Ranking nanobody variants against a bacterial HEAT repeat protein

The target was a bacterial HEAT repeat domain-containing protein.

Target sequence: MRRAVTEGLRIWTSRDYFKQHPEIAVQLLSKLNDDESEYVRKSVGNALKDISKKHEKLVINELEQWDLSKKTINQVYKYAMKYIQKKGGHAL

Starting nanobody, numbered sequentially along the chain: ELQLVESGGGLVQAGGSLTVSCAASGDELSFYAIGWSRQAPGKERELVAEISLARTITYADTVKGRFTISRDNAKNTLYLQMNSLKPEDTAMYYCAARQGKNPKYGYEHWGQGTQVTVSG

This is the structural model for those sequences.
Amino acid sequence: MRRAVTEGLRIWTSRDYFKQHPEIAVQLLSKLNDDESEYVRKSVGNALKDISKKHEKLVINELEQWDLSKKTINQVYKYAMKYIQKKGGHAL
Amino acid sequence: ELQLVESGGGLVQAGGSLTVSCAASGDELSFYAIGWSRQAPGKERELVAEISLARTITYADTVKGRFTISRDNAKNTLYLQMNSLKPEDTAMYYCAARQGKNPKYGYEHWGQGTQVTVSG
């Protein structure tokens, strides 16, 4: 429990670093995509969403590698995709 | 869980046009790469058209210039407009959705299919 709060805070305070170093950020965040703590998983997903605003392909390429049959990982995926999802909101 | 239901199949003369639809429920299509596959009797399933997560559209060479895939996220519906139909286009048409990278083995959600038969 205390590790989960510490990891969530670390993700949040690292936001600006992640924007400067998106490839590293995506790799580090991906390691936490199945964390036991929902708080950590939400933080990971939101951080990936923020990165996707300028680095859409980088984030999609990583997300496509995930085992999305796992409910916990799928949850992080859906948080991460929220910006990309809304961007494509009408018929092509 | 995402569920997919195709409709709009039927019998069409060669050279004719037809639109098939895929209504999705249980989740939003915008979270998926989604497309159309077809299977003729005795043949393997063939990916016909796909809209990727990055909104890139891909067509099989056999249908380029004749078929148009589209998606309406507000209606949660995928379409395939088929023009200049040939007897070789006769097949069961399936709507399929994936979140993984490998479209051949990664499609997790499938509809029941809608039959398109092109005579002539």

Every structure and binding outcome described here was computed, and none was measured.

The first variant carried R55->G in CDR2. The binder's R55 formed a salt bridge with target E56 and lay against the like-charged target K87. This variant was predicted to bind worse, so the starting design remained the template, the best design so far. Glycine only grazed target L92, and binder L53 lost contact with target I60. Removing the salt bridge probably cost more than any relief from charge repulsion repaid.

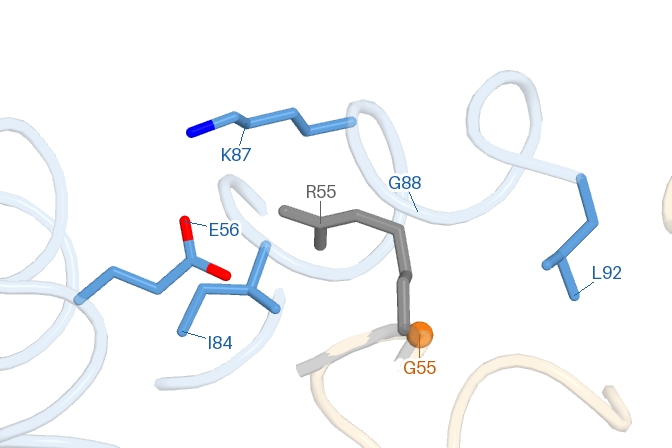
R55->G, with the old side chain in gray, the new residue in orange and target E56, I84, K87, G88 and L92 in blue. Dashes in these pictures mark polar contacts in a single prediction; the discussion ignores those that don't recur across predictions.

In CDR1, F31->Q replaced a phenylalanine that rested on target K78, M81 and Q85 and hydrogen-bonded through its backbone to target Y77. The variant underperformed badly in silico and was dropped. No reliable binding pose emerged, suggesting that a polar amide was a poor substitute for the nonpolar ring.

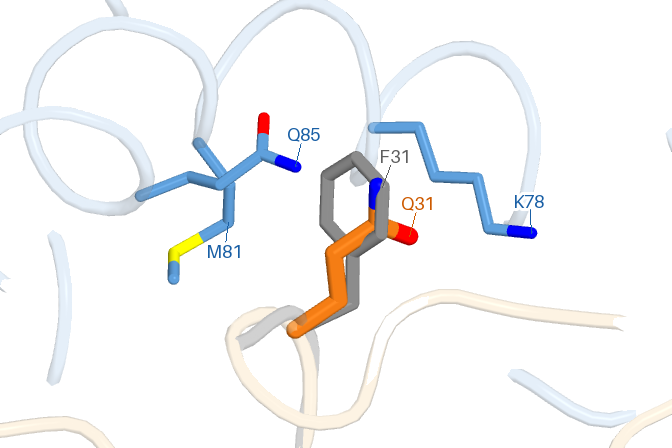
F31->Q, laid onto the template's pose, with target K78, M81 and Q85.

S52->D changed a CDR2 serine that had no consistent contact with the target. The variant was predicted to bind better and became the template. Aspartate made no lasting contact either, but binder N73, in the framework, gained a hydrogen bond to the backbone of target G89. The benefit may therefore have been indirect, through a shift in how the binder sat.

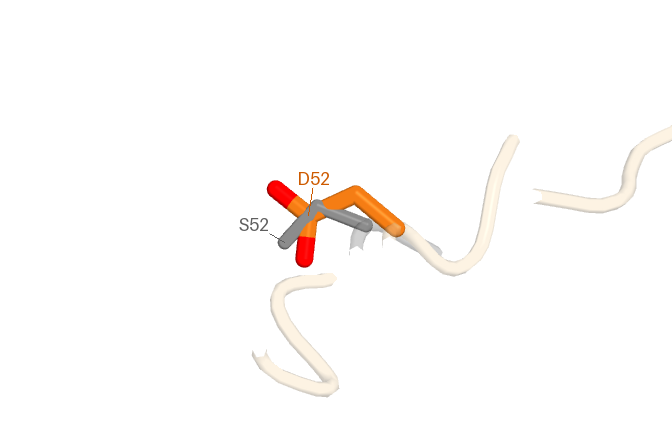
S52->D, with no target residue near enough to be drawn.

Y107->T, in CDR3, replaced a tyrosine that likewise had no regular partner on the target. It outperformed the template in silico and was carried forward alongside D52. Threonine settled against target S69, while binder Y105 gained contact with target D67 and a backbone hydrogen bond with target L68. Binder L53 also reached target M81, although N73 stopped packing against target G89. The smaller side chain plausibly let CDR3 approach the target loop more closely.

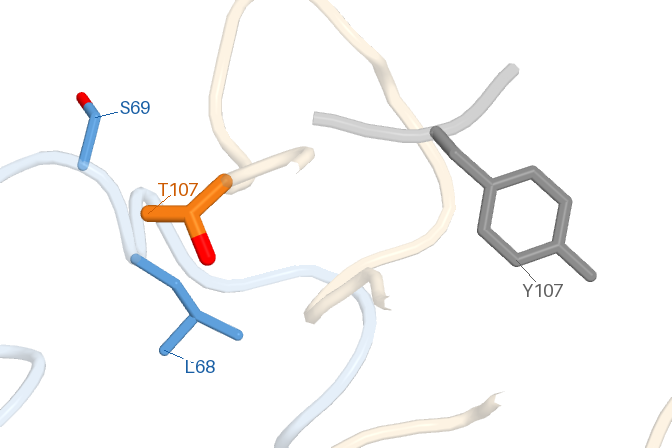
Y107->T, with the previous binder laid onto the new pose, beside target L68 and S69.

Y105->E altered the CDR3 tyrosine that now leaned on target D67 and shared backbone hydrogen bonds with target L68 and S69. Predicted binding was about the same, and the template was kept. Glutamate only brushed S69, while binder T107 picked up contact with L68. Either the tyrosine's contacts were worth little, or the new packing offset their loss.

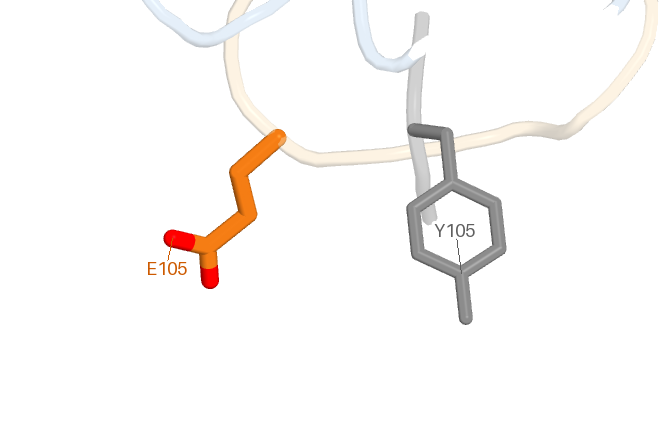
Y105->E, with the previous binder laid onto the new pose and no target residue close enough to show.

R98->E reversed the charge of a CDR3 residue that scarcely reached target E64. The variant performed on a par with the template in silico and was not adopted. Glutamate had no persistent contact, binder K101 lost its salt bridge to E64, and binder Y105 lost its backbone bonds to target L68 and S69. Those interactions thus appeared fairly dispensable.

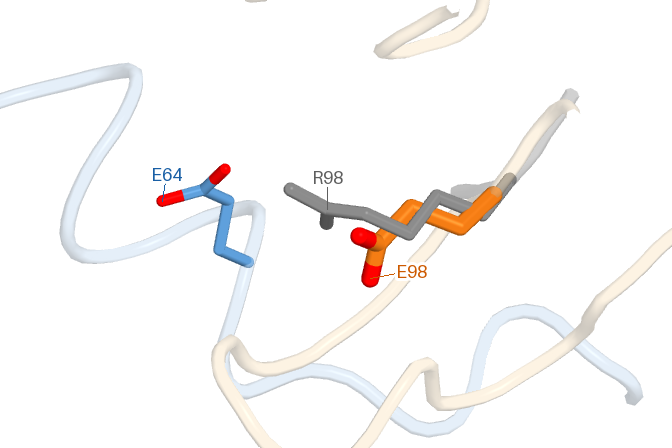
R98->E, shown with target E64.

In CDR1, S30->D replaced a serine that hydrogen-bonded to target Q85 and packed against it. This variant was predicted to bind much more weakly and was set aside. Aspartate kept both interactions, and binder R55 even gained a hydrogen bond to the backbone of target I84, so the contacts did not explain the result. An extra negative charge near binder D27 and E28 was one possible cause.

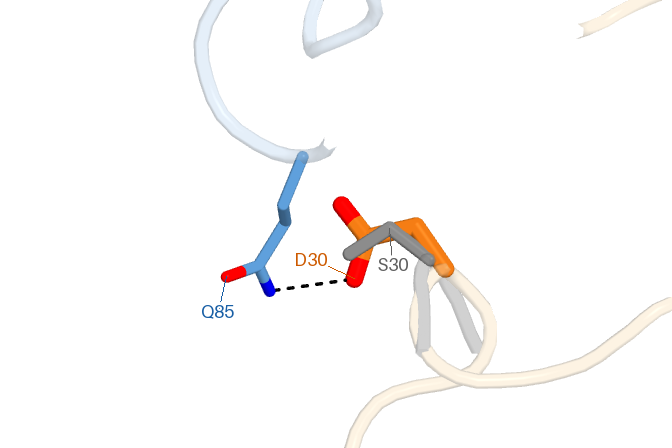
S30->D, shown with target Q85.

E28->I exchanged a CDR1 glutamate that also hydrogen-bonded to target Q85. The prediction was for far worse binding, and the template stood. The variant could not be placed on the target with confidence. Isoleucine's side chain cannot form hydrogen bonds, so the edit may have removed a polar anchor for the loop.

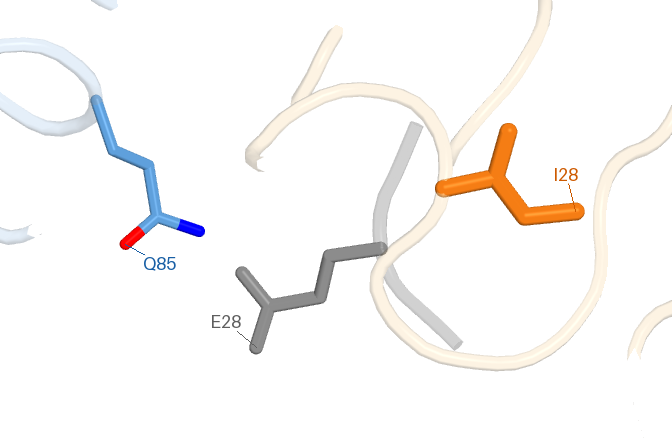
E28->I, laid onto the template's pose, with target Q85.

G100->M added a side chain in CDR3, where glycine lightly touched target E64 and L68. It underperformed by a wide margin in silico and was discarded. Methionine packed against both residues, but backbone hydrogen bonds from binder K101 to target E64 and from binder Y105 to target S69 disappeared, as did the contact of binder L53 with target M81. The bulk probably displaced the loop, or the loop needed glycine's flexibility. A local gain in packing can come at a larger cost nearby.

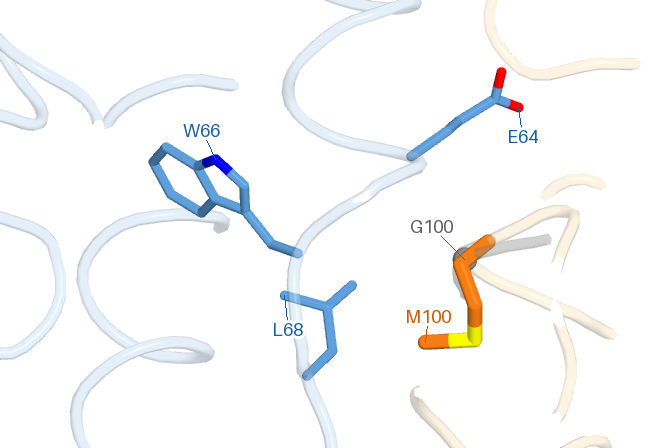
G100->M, shown with target E64, W66 and L68.

I51->L moved the branch point of a CDR2 side chain that lay against target L92. Predicted binding was essentially unchanged, so the template retained isoleucine. Leucine held no stable contact, and binder S30 no longer packed against target Q85, implying that neither contact contributed much.

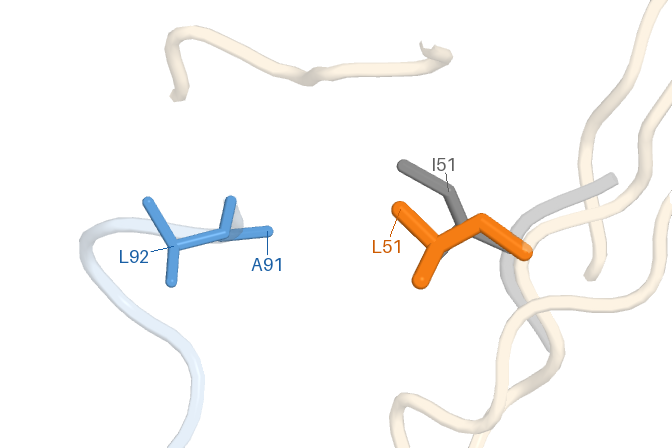
I51->L, shown with target A91 and L92.

F31->Q was then made on the template containing D52 and T107, where the ring touched target Y77, K78, M81 and Q85. The variant was predicted to bind far more weakly and was not kept. This time a pose was available. Glutamine preserved the backbone bond to Y77, touched K78 and hydrogen-bonded to Q85, but gave up packing against Y77 and M81. Binder L53 also lost M81, while N73 regained packing with target G89. A new hydrogen bond apparently could not replace the hydrophobic contact.

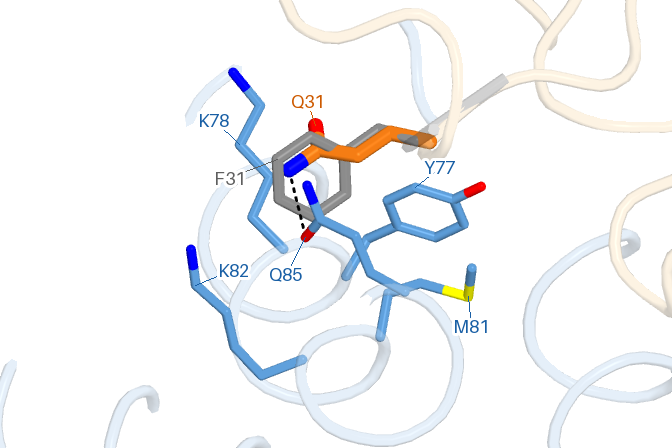
F31->Q, shown with target Y77, K78, M81, K82 and Q85.

R55->D put an acid in place of the arginine that paired with target E56 and, in this template, lay along target K87, G88 and L92. It underperformed heavily in silico, leaving the template in place. Aspartate touched only G88, though binder S70 gained contact with L92. The short side chain lost the salt bridge and most of the packing, and its charge may have repelled E56.

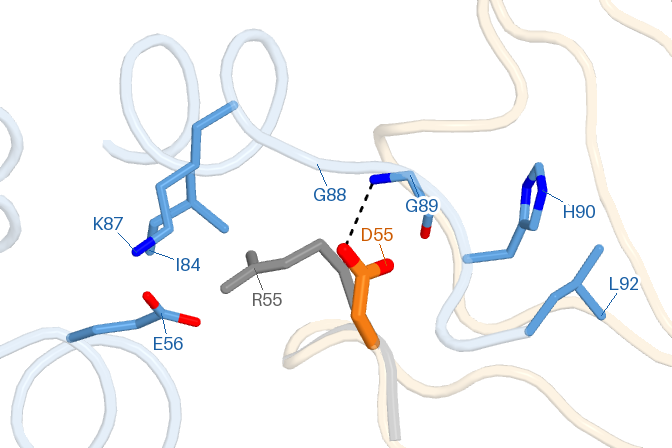
R55->D, shown with target E56, I84, K87, G88, G89, H90 and L92.

R55->Y swapped the same arginine, the partner of target E56, for an aromatic residue. Binding was predicted to be worse, and arginine stayed. Tyrosine still covered target G88 and L92 and hydrogen-bonded to the backbone of target Q85, but lacked the E56 and K87 contacts. Together with glycine and aspartate, it suggested that this position benefited from both reach and positive charge.

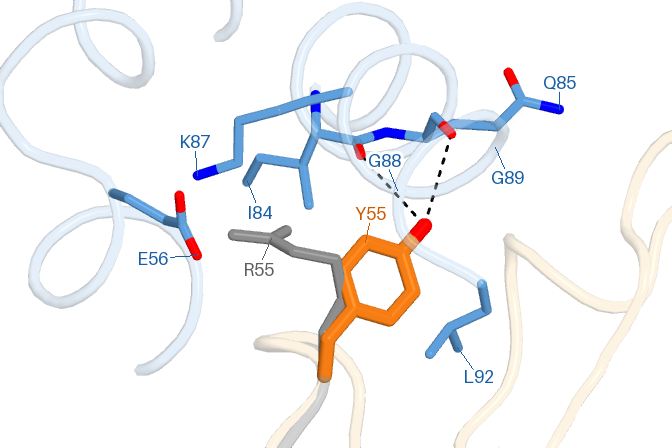
R55->Y, shown with target E56, I84, Q85, K87, G88, G89 and L92.

E28->M placed a flexible, unbranched side chain where binder glutamate hydrogen-bonded to target Q85. The variant was predicted to bind far worse and was dropped. As with isoleucine, no dependable pose was found. Because differently shaped nonpolar residues fared alike, loss of the carboxylate was a likelier cause than shape.

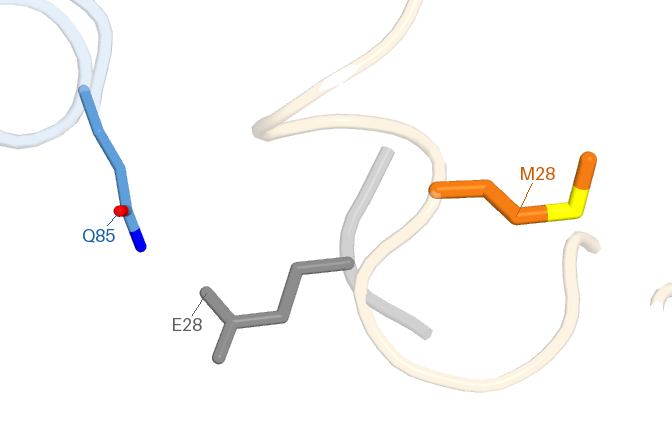
E28->M, laid onto the template's pose, with target Q85.

L53->M lengthened a CDR2 side chain that contacted target I60, E64 and M81. This variant underperformed in silico and was not carried forward. Methionine kept only the M81 contact. Leucine's branched tip probably fitted better against the helix bearing I60 and E64.

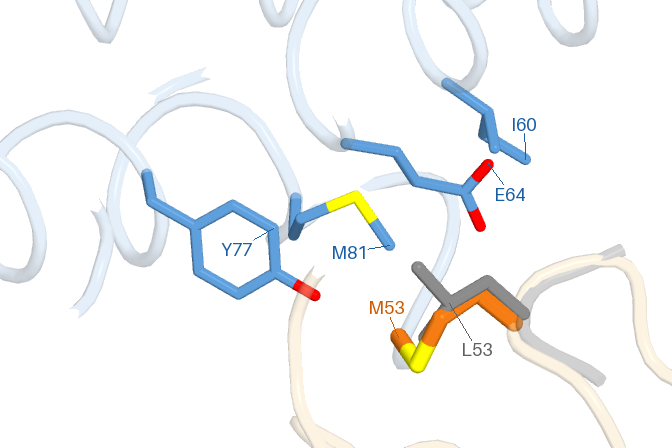
L53->M, shown with target I60, E64, Y77 and M81.

F31->L put an aliphatic side chain in place of the binder's ring against target Y77, K78, M81 and Q85. The variant was predicted to bind more tightly and became the template. Leucine retained all those partners and the backbone bond to Y77. Elsewhere, binder S30 and L53 lost packing with target Q85 and M81, respectively, and binder Q99 lost its hydrogen bond to target N74. The contacts alone did not account for the gain, but the contrast with glutamine suggested that this site called for a hydrophobic residue, not necessarily an aromatic one.

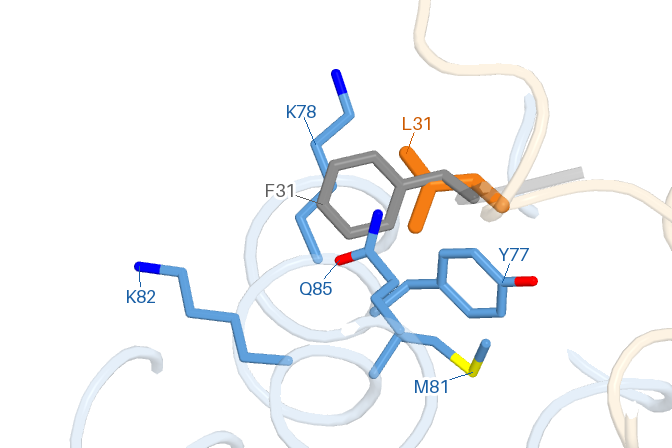
F31->L, shown with target Y77, K78, M81, K82 and Q85.

The best design overall carried F31->L + S52->D + Y107->T. It was predicted to bind far better than the starting nanobody, and its interface was modelled with confidence.

Its sequence: ELQLVESGGGLVQAGGSLTVSCAASGDELSLYAIGWSRQAPGKERELVAEIDLARTITYADTVKGRFTISRDNAKNTLYLQMNSLKPEDTAMYYCAARQGKNPKYGTEHWGQGTQVTVSG

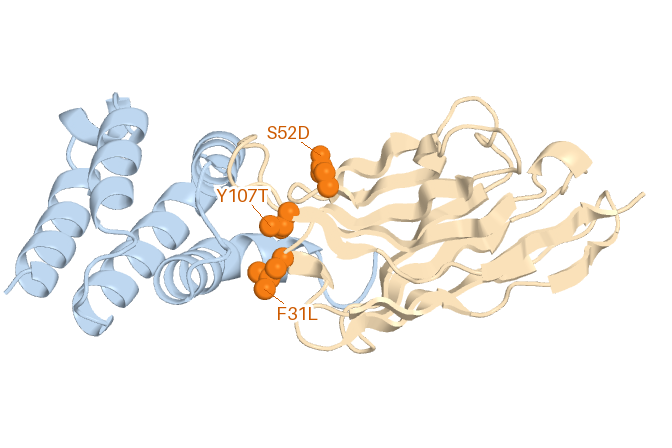
The whole final complex, with the target in pale blue, the binder in pale orange and the side chains that differ from the start as orange spheres.

For this target, the predictions favored a CDR1 that met the helix spanning target Y77 to Q85 with both nonpolar and polar groups: leucine at binder position 31 against Y77 and M81, and glutamate at 28 and serine at 30 bonded to Q85. In CDR2, they favored leucine at 53 against target I60 and E64, a long, positive arginine at 55 paired with target E56, and aspartate at 52 despite its lack of direct contact. In CDR3, they favored glycine at 100 and threonine over tyrosine at 107, although T107 was not among the final contacts. The modelled interface also joined binder D27 to target K78, binder Q99, K101, N102 and Y105 to the target stretch from E64 to L68, and framework R71 and N73 to the target's tail from G89 to L92. Of these, only Y105 was edited.

The edits tried at binder positions 51, 98 and 105 made little computed difference. The predictions argued against glutamine at 31, nonpolar residues at 28, aspartate at 30, methionine at 53 or 100, and giving up the arginine at 55.